User: The target is serine acetyltransferase from an unclassified Methylobacterium.

Target sequence: MSSKWVLSWSQMRDGLRADKEHWKRRGISLPQLHRGYHAIVLYRLARLAHECGFKFIGWGIWIFNNIWTKADLPPSSKIGRGLFLPHPIGVVISGAIGCNAYIGMQVGVGGLLKAPERDIGGGPGLPVIGNNVIIEPRVLVLGLVQISDNITINPGSIILNDINQNNQI

Starting nanobody, numbered sequentially along the chain: QVQLQESGGGLVQAGGSLRLSCAASGSISSFNSMGWYRQAPGKQRELVAVITSGGTDYADSVKGRFTISRDNAKNTVYLQMDSLRPEDTAVYYCNALRYSFEFELYWGQGTQVTVSS

The predicted pose of the binder on its target:
Amino acid sequence: MSSKWVLSWSQMRDGLRADKEHWKRRGISLPQLHRGYHAIVLYRLARLAHECGFKFIGWGIWIFNNIWTKADLPPSSKIGRGLFLPHPIGVVISGAIGCNAYIGMQVGVGGLLKAPERDIGGGPGLPVIGNNVIIEPRVLVLGLVQISDNITINPGSIILNDINQNNQI
Amino acid sequence: QVQLQESGGGLVQAGGSLRLSCAASGSISSFNSMGWYRQAPGKQRELVAVITSGGTDYADSVKGRFTISRDNAKNTVYLQMDSLRPEDTAVYYCNALRYSFEFELYWGQGTQVTVSS
Repeated sequence: MSSKWVLSWSQMRDGLRADKEHWKRRGISLPQLHRGYHAIVLYRLARLAHECGFKFIGWGIWIFNNIWTKADLPPSSKIGRGLFLPHPIGVVISGAIGCNAYIGMQVGVGGLLKAPERDIGGGPGLPVIGNNVIIEPRVLVLGLVQISDNITINPGSIILNDINQNNQI
Repeated sequence: QVQLQESGGGLVQAGGSLRLSCAASGSISSFNSMGWYRQAPGKQRELVAVITSGGTDYADSVKGRFTISRDNAKNTVYLQMDSLRPEDTAVYYCNALRYSFEFELYWGQGTQVTVSS
């Protein structure tokens, strides 16, 4: 039987591999020199610590990530493999995002004050976003919102309702 | 609850200027961002300009013509609109965003801007 540690480590390693592959497909040959890539690595390390029961360590890594990159990526967030985050400044991701996402600068994904706190898969009151999404700079996705796979969201949009292929904005 | 009230809208000839104001009922220094959105008839509300502690940003359609600024002492955000075009005709909304534990999103009631050719 694999321990929870071995599974969590494997998931982090596979995540980081897919992250690097996405960054290279975007034309960035040395992702490790970019603070956006640091934000992703620190998030996945904080999540590993959190999932393995070392919550204080996870919390510490999260705080350091926020100071270093200016992104707020809590270890409780569920971010899939292959994240591309070229400019981490002002980014907040609280909730769930699928694989291969592009997240522009100053994007906010999280809960909305006084919105319902039902859990639709991202945590209580938090958004759930699908795979292969492109979230352009300064987009806000707030509250109980579900966004389907393969959606592109134009810069500066505020998303308070579900989006699918039939009602794309 | 924070209330936002826009003023300064009106009718103006193409090429003219207007200055919009957005007065907040509380301190604007507590917001992570404030900005202006607009909605033309039959169109979706779109970002015009935003101001944060890190600077300002603009929609491509208004760059070089519009300037956002703020006066923390008066708890007011401004939108200086120069070289106005008929396509700038819309209802303009002030917006404020605060993030601490959850996002707090506030809107004004809107002010009409009409640019005649």

Model: All structures, and all verdicts on whether a mutation helps binding, come from computation rather than measurement.

User: What happens if the binder's CDR3 takes Glu102Val and Phe103Leu together?

Model: The pair is predicted to be severely damaging. In the starting design, Glu102 rests against the target's Leu112 and Leu113. Phe103 lies against target Val92, Gly108, Gly110, Gly111 and Leu142, while its backbone hydrogen-bonds to those of Gly111 and Leu113. The mutant has no reliable binding pose. Leucine may cover this glycine-rich surface less well than a flat ring, but the two mutations cannot be separated here.

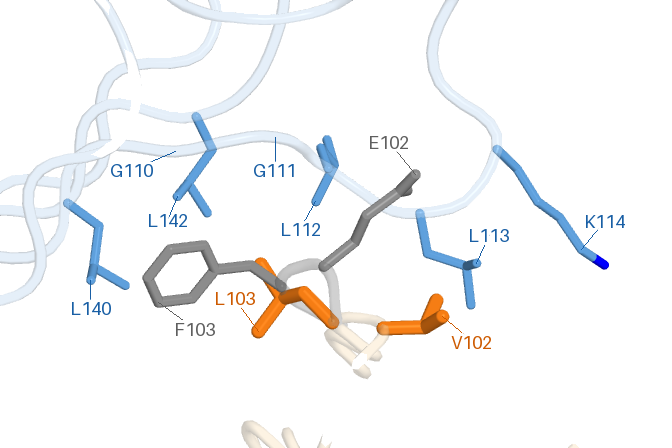
Glu102Val and Phe103Leu are overlaid on the earlier pose near target Gly110, Leu113 and Leu142, with old side chains gray, new ones orange and target residues blue. Here and below, any dashes link polar atoms that lie close in one sampled model; the description keeps to bonds found in a majority of the models.

User: And Tyr99Phe, in the same loop?

Model: That mutation is predicted to be damaging. Tyr99 touches the target's Val92 and hydrogen-bonds to its Asp72. Phenylalanine keeps the ring but lacks the hydroxyl, and the complex becomes uncertain, suggesting that the bond helps position the loop.

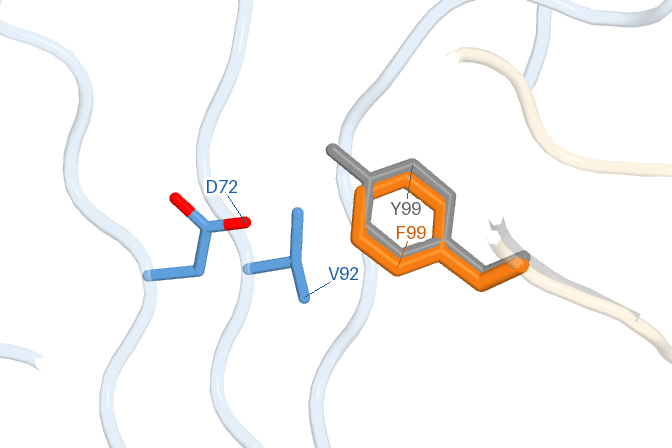
Tyr99Phe is shown with target Asp72 and Val92.

User: How does Glu102Leu fare?

Model: It is predicted to be highly advantageous. Glu102 hydrogen-bonds to the backbone of target Leu113, but also brings a negative charge close to target Glu117. Leucine gives up that bond and the Leu112 contact, and settles against Gly111 and Leu113. Relieving the repulsion and offering a nonpolar partner to Leu113 probably outweigh those losses. This mutant becomes the template.

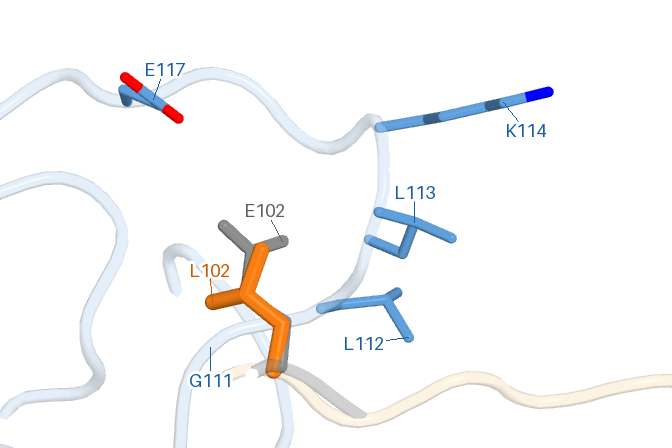
Glu102Leu is shown with target Gly111, Leu112, Leu113 and Glu117.

User: What does Phe103Gly do to that template?

Model: It is predicted to be very damaging, and no dependable pose emerges. Glycine could still form backbone hydrogen bonds, but it leaves nothing to cover the target's Val92, Leu142 and nearby glycines. The ring itself therefore seems important, and the added flexibility may also loosen the loop.

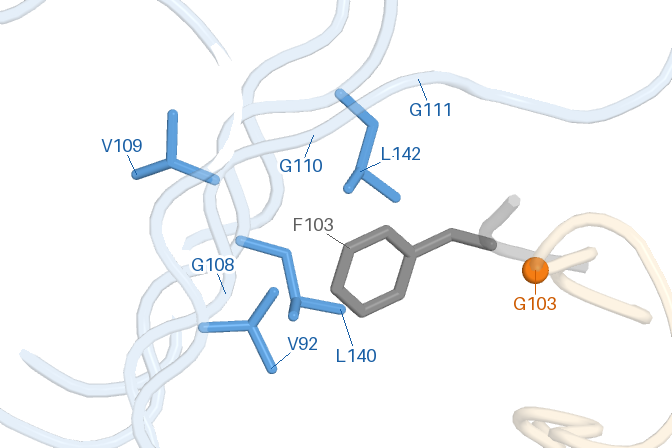
Phe103Gly is overlaid on the earlier pose beside target Val92, Gly108, Gly110 and Leu142.

User: What about Leu97Asp with Tyr99Leu, both in CDR3?

Model: Together they are predicted to be strongly damaging. The binder adopts a different pose, in which Asp97 only grazes target Gly121 and Leu99 finds no lasting partner. Gone are Leu97's hydrophobic contact with target Leu140 and Tyr99's contacts with Asp72 and Val92. Either a charge facing Leu140 or the missing tyrosine could be responsible.

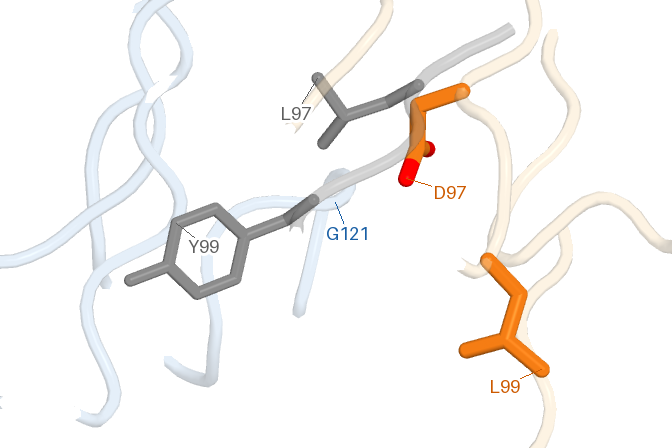
Leu97Asp and Tyr99Leu are shown near target Gly121, with the old binder overlaid on the new pose.

User: How does Asp57Gln, in CDR2, turn out?

Model: This one is predicted to be highly damaging. In the template, Asp57 forms a salt bridge with the target's Arg138. Glutamine is polar but longer and uncharged, and the mutant cannot be placed on the target with any certainty. The charge pair probably secures this part of the interface.

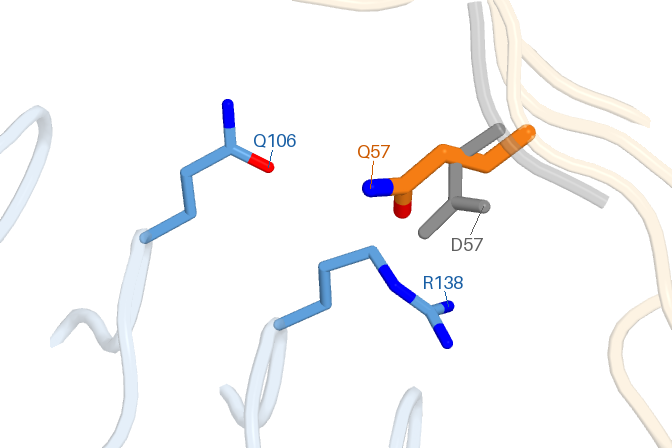
Asp57Gln is shown with target Gln106 and Arg138.

User: And the CDR3 pair Leu97Ile and Glu104Asp?

Model: The combination is predicted to be very damaging. Yet Ile97 still meets target Leu140, Asp104 still meets target Leu113, and the binder's framework Tyr37 gains a hydrogen bond to the backbone of target Gly156. The contacts do not explain the drop, and neither mutation can be singled out.

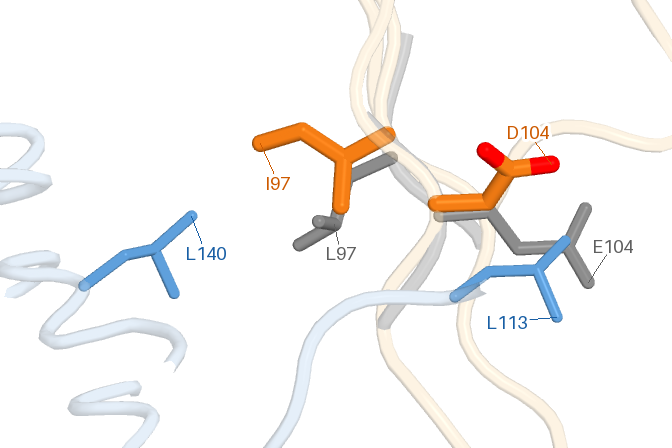
Leu97Ile and Glu104Asp are shown with target Leu113 and Leu140.

User: What comes of Val50Lys in CDR2?

Model: It is predicted to be severely damaging. Val50 sits against the target's Arg138, so lysine would put a long, positively charged side chain beside another. Repulsion and crowding are plausible causes, although the mutant's pose is too uncertain to show either.

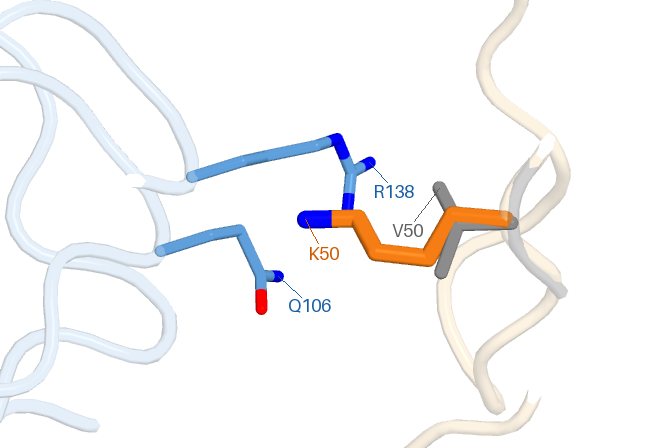
Val50Lys is overlaid on the earlier pose beside target Gln106 and Arg138.

User: Back in CDR3, what about Leu102Pro?

Model: Proline there is predicted to be strongly damaging, leaving no well-defined complex. It removes the leucine that leans on target Gly111 and Leu113. It also constrains the backbone just before the binder's Phe103, which may disturb that residue's hydrogen bonds to the target.

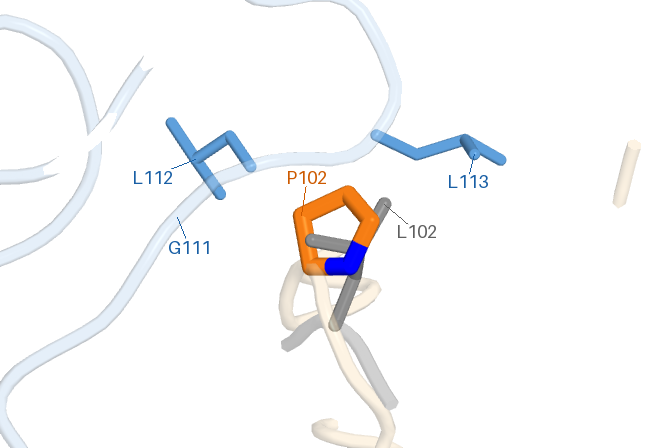
Leu102Pro is shown with target Gly111, Leu112 and Leu113.

User: How do Leu97Tyr and Phe103Tyr do together?

Model: The double mutant is predicted to be highly damaging, with no trustworthy pose. A bulky ring replaces the leucine facing target Leu140, and a hydroxyl is added to the ring lying by target Val92 and Leu142. Crowding or an unpartnered polar group might explain it, but the blame cannot be divided.

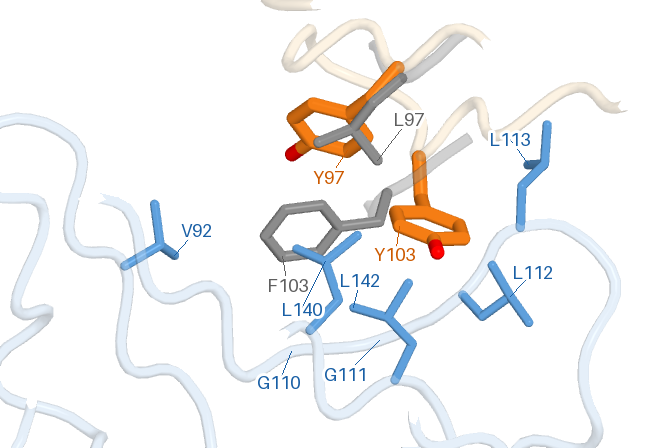
Leu97Tyr and Phe103Tyr are overlaid on the earlier pose near target Val92, Leu140 and Leu142.

User: And Phe103Tyr with Glu104Tyr?

Model: That pairing is also predicted to be very damaging, and the binder's placement is unresolved. Glu104 touches target Leu113, where a large ring may fit poorly. Phe103Tyr is common to this mutant and the previous one, which casts suspicion on its hydroxyl, though it is not seen alone.

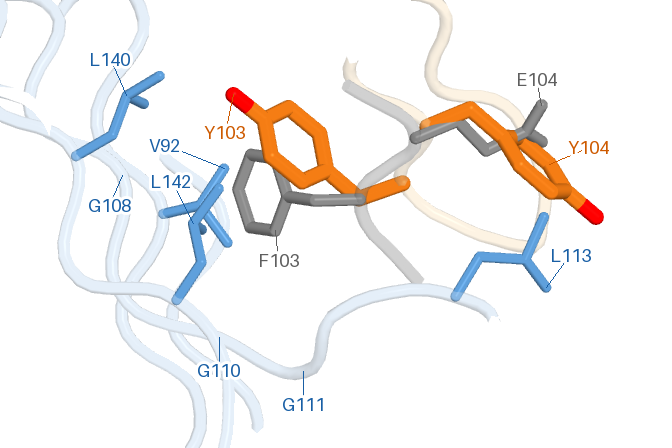
Phe103Tyr and Glu104Tyr are overlaid on the earlier pose near target Val92, Leu113 and Leu142.

User: What is the effect of Leu102Thr with Phe103Leu?

Model: It is predicted to be severely damaging, again without a credible pose. Threonine offers target Gly111 and Leu113 a shorter, more polar neighbor, while leucine takes away the flat ring over the target's glycines. Phe103Leu also features in the earlier damaging pair with Glu102Val, but both mutants put a beta-branched residue at 102, so either position could be the cause.

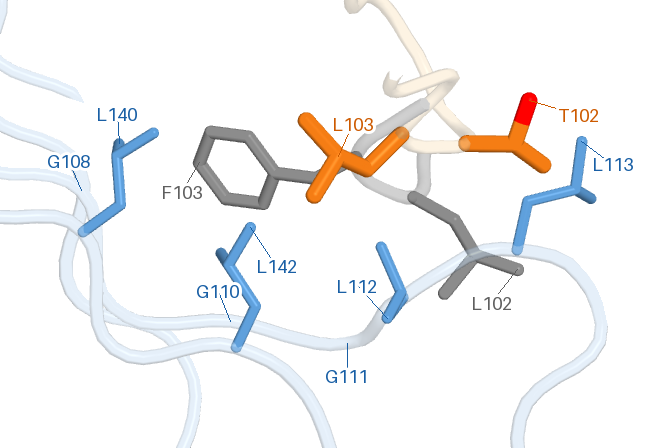
Leu102Thr and Phe103Leu are overlaid on the earlier pose near target Gly110, Gly111, Leu113 and Leu142.

User: What about Gly55Ser in CDR2 with Phe101His in CDR3?

Model: These are predicted to be advantageous together. Neither position keeps up a contact with the target, before or after, so contacts do not account for the gain. An effect on loop shape is conceivable, and it could come from either mutation. Both are carried into the new template.

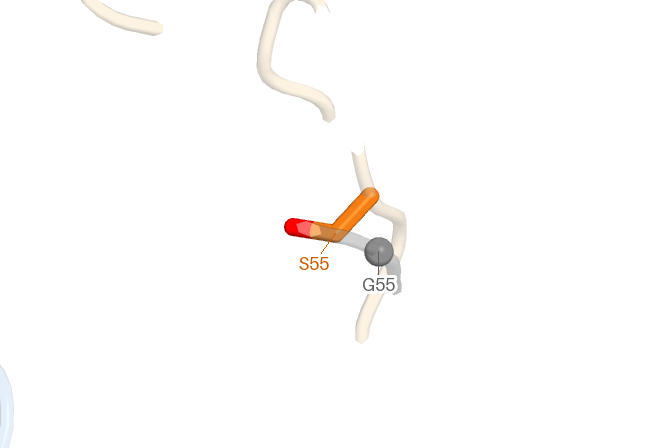
Gly55Ser is shown, with no target residue close enough to be drawn.

User: How does Phe103Val fare on this template?

Model: It is predicted to be strongly damaging, and no convincing pose remains. Valine is hydrophobic, but probably too short to span the surface from target Val92 across the glycines to Leu142. Along with the glycine mutant, this suggests that the site needs the ring's breadth as well as its nonpolar character.

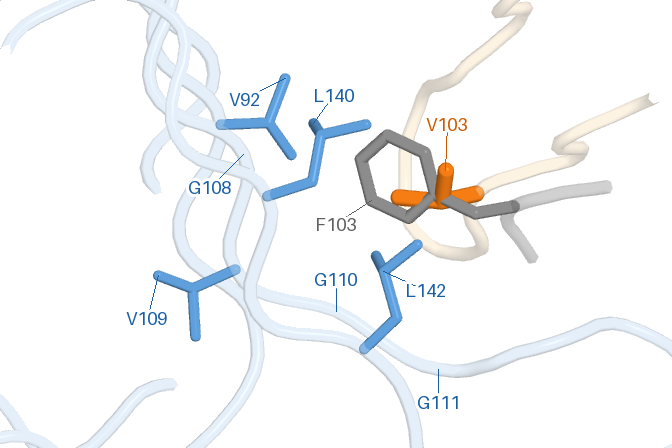
Phe103Val is shown with target Val92, Gly108, Gly110 and Leu142.

User: And Leu105Arg, in CDR3?

Model: Arginine there is predicted to be highly damaging. Leu105 nestles against the target's Ile158, which the binder's framework Tyr37 and Trp107 also touch. The mutant's binding mode is undetermined, probably because a large charged group suits this hydrophobic cluster poorly.

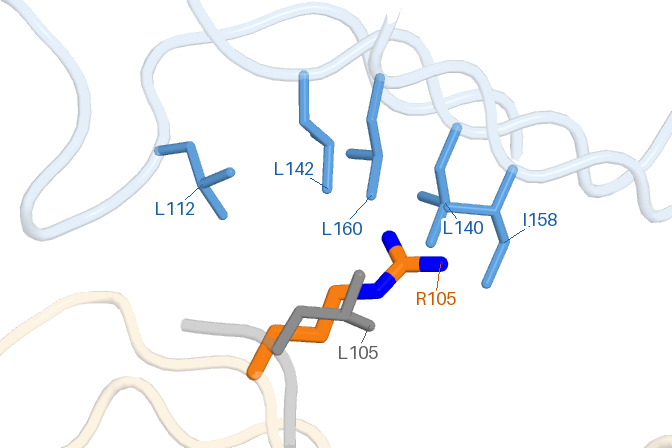
Leu105Arg is overlaid on the earlier pose near target Leu140, Leu142, Ile158 and Leu160.

User: Which design is best overall, and what does this target want from a binder?

Model: The best carries Gly55Ser, Phe101His and Glu102Leu. It is predicted to be highly advantageous relative to the start, although confidence in its modelled interface is only moderate.

Final sequence: QVQLQESGGGLVQAGGSLRLSCAASGSISSFNSMGWYRQAPGKQRELVAVITSGSTDYADSVKGRFTISRDNAKNTVYLQMDSLRPEDTAVYYCNALRYSHLFELYWGQGTQVTVSS

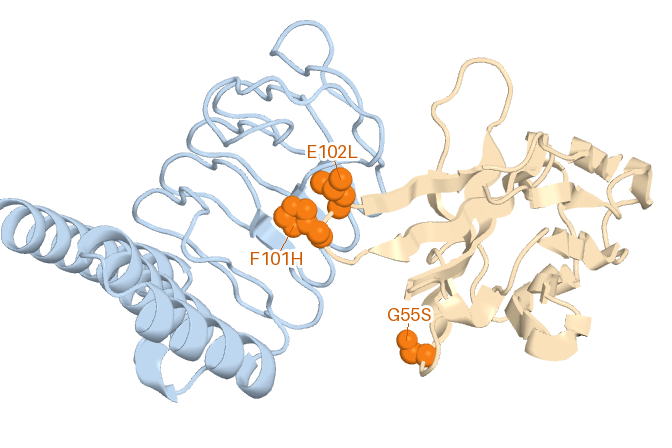
The whole final complex is shown with the target pale blue, the binder pale orange and side chains that differ from the start as orange spheres.

The predictions favor a largely hydrophobic CDR3 built around Phe103, whose ring covers the target's glycine-rich patch between Val92 and Leu142 while its backbone pairs with Gly111 and Leu113. They favor leucine at binder position 102 against target Leu113, and keeping Leu97 against target Leu140 and Leu105 against target Ile158. Glu104 also touches target Leu113, though its role is not isolated. The framework adds Tyr37 and Trp107 on target Ile158, and Leu47 on target Gly156.

Two polar anchors are favored as well: the Tyr99 hydroxyl for target Asp72, and the negative charge of Asp57 for target Arg138. Ser55 and His101 help as a pair, without an evident contact.

The predictions argue against shrinking Phe103, removing either polar anchor, or putting proline at 102. They also disfavor like charges facing each other, as with Glu102 near target Glu117 or Lys50 near target Arg138, and a charged side chain at 105 beside target Ile158.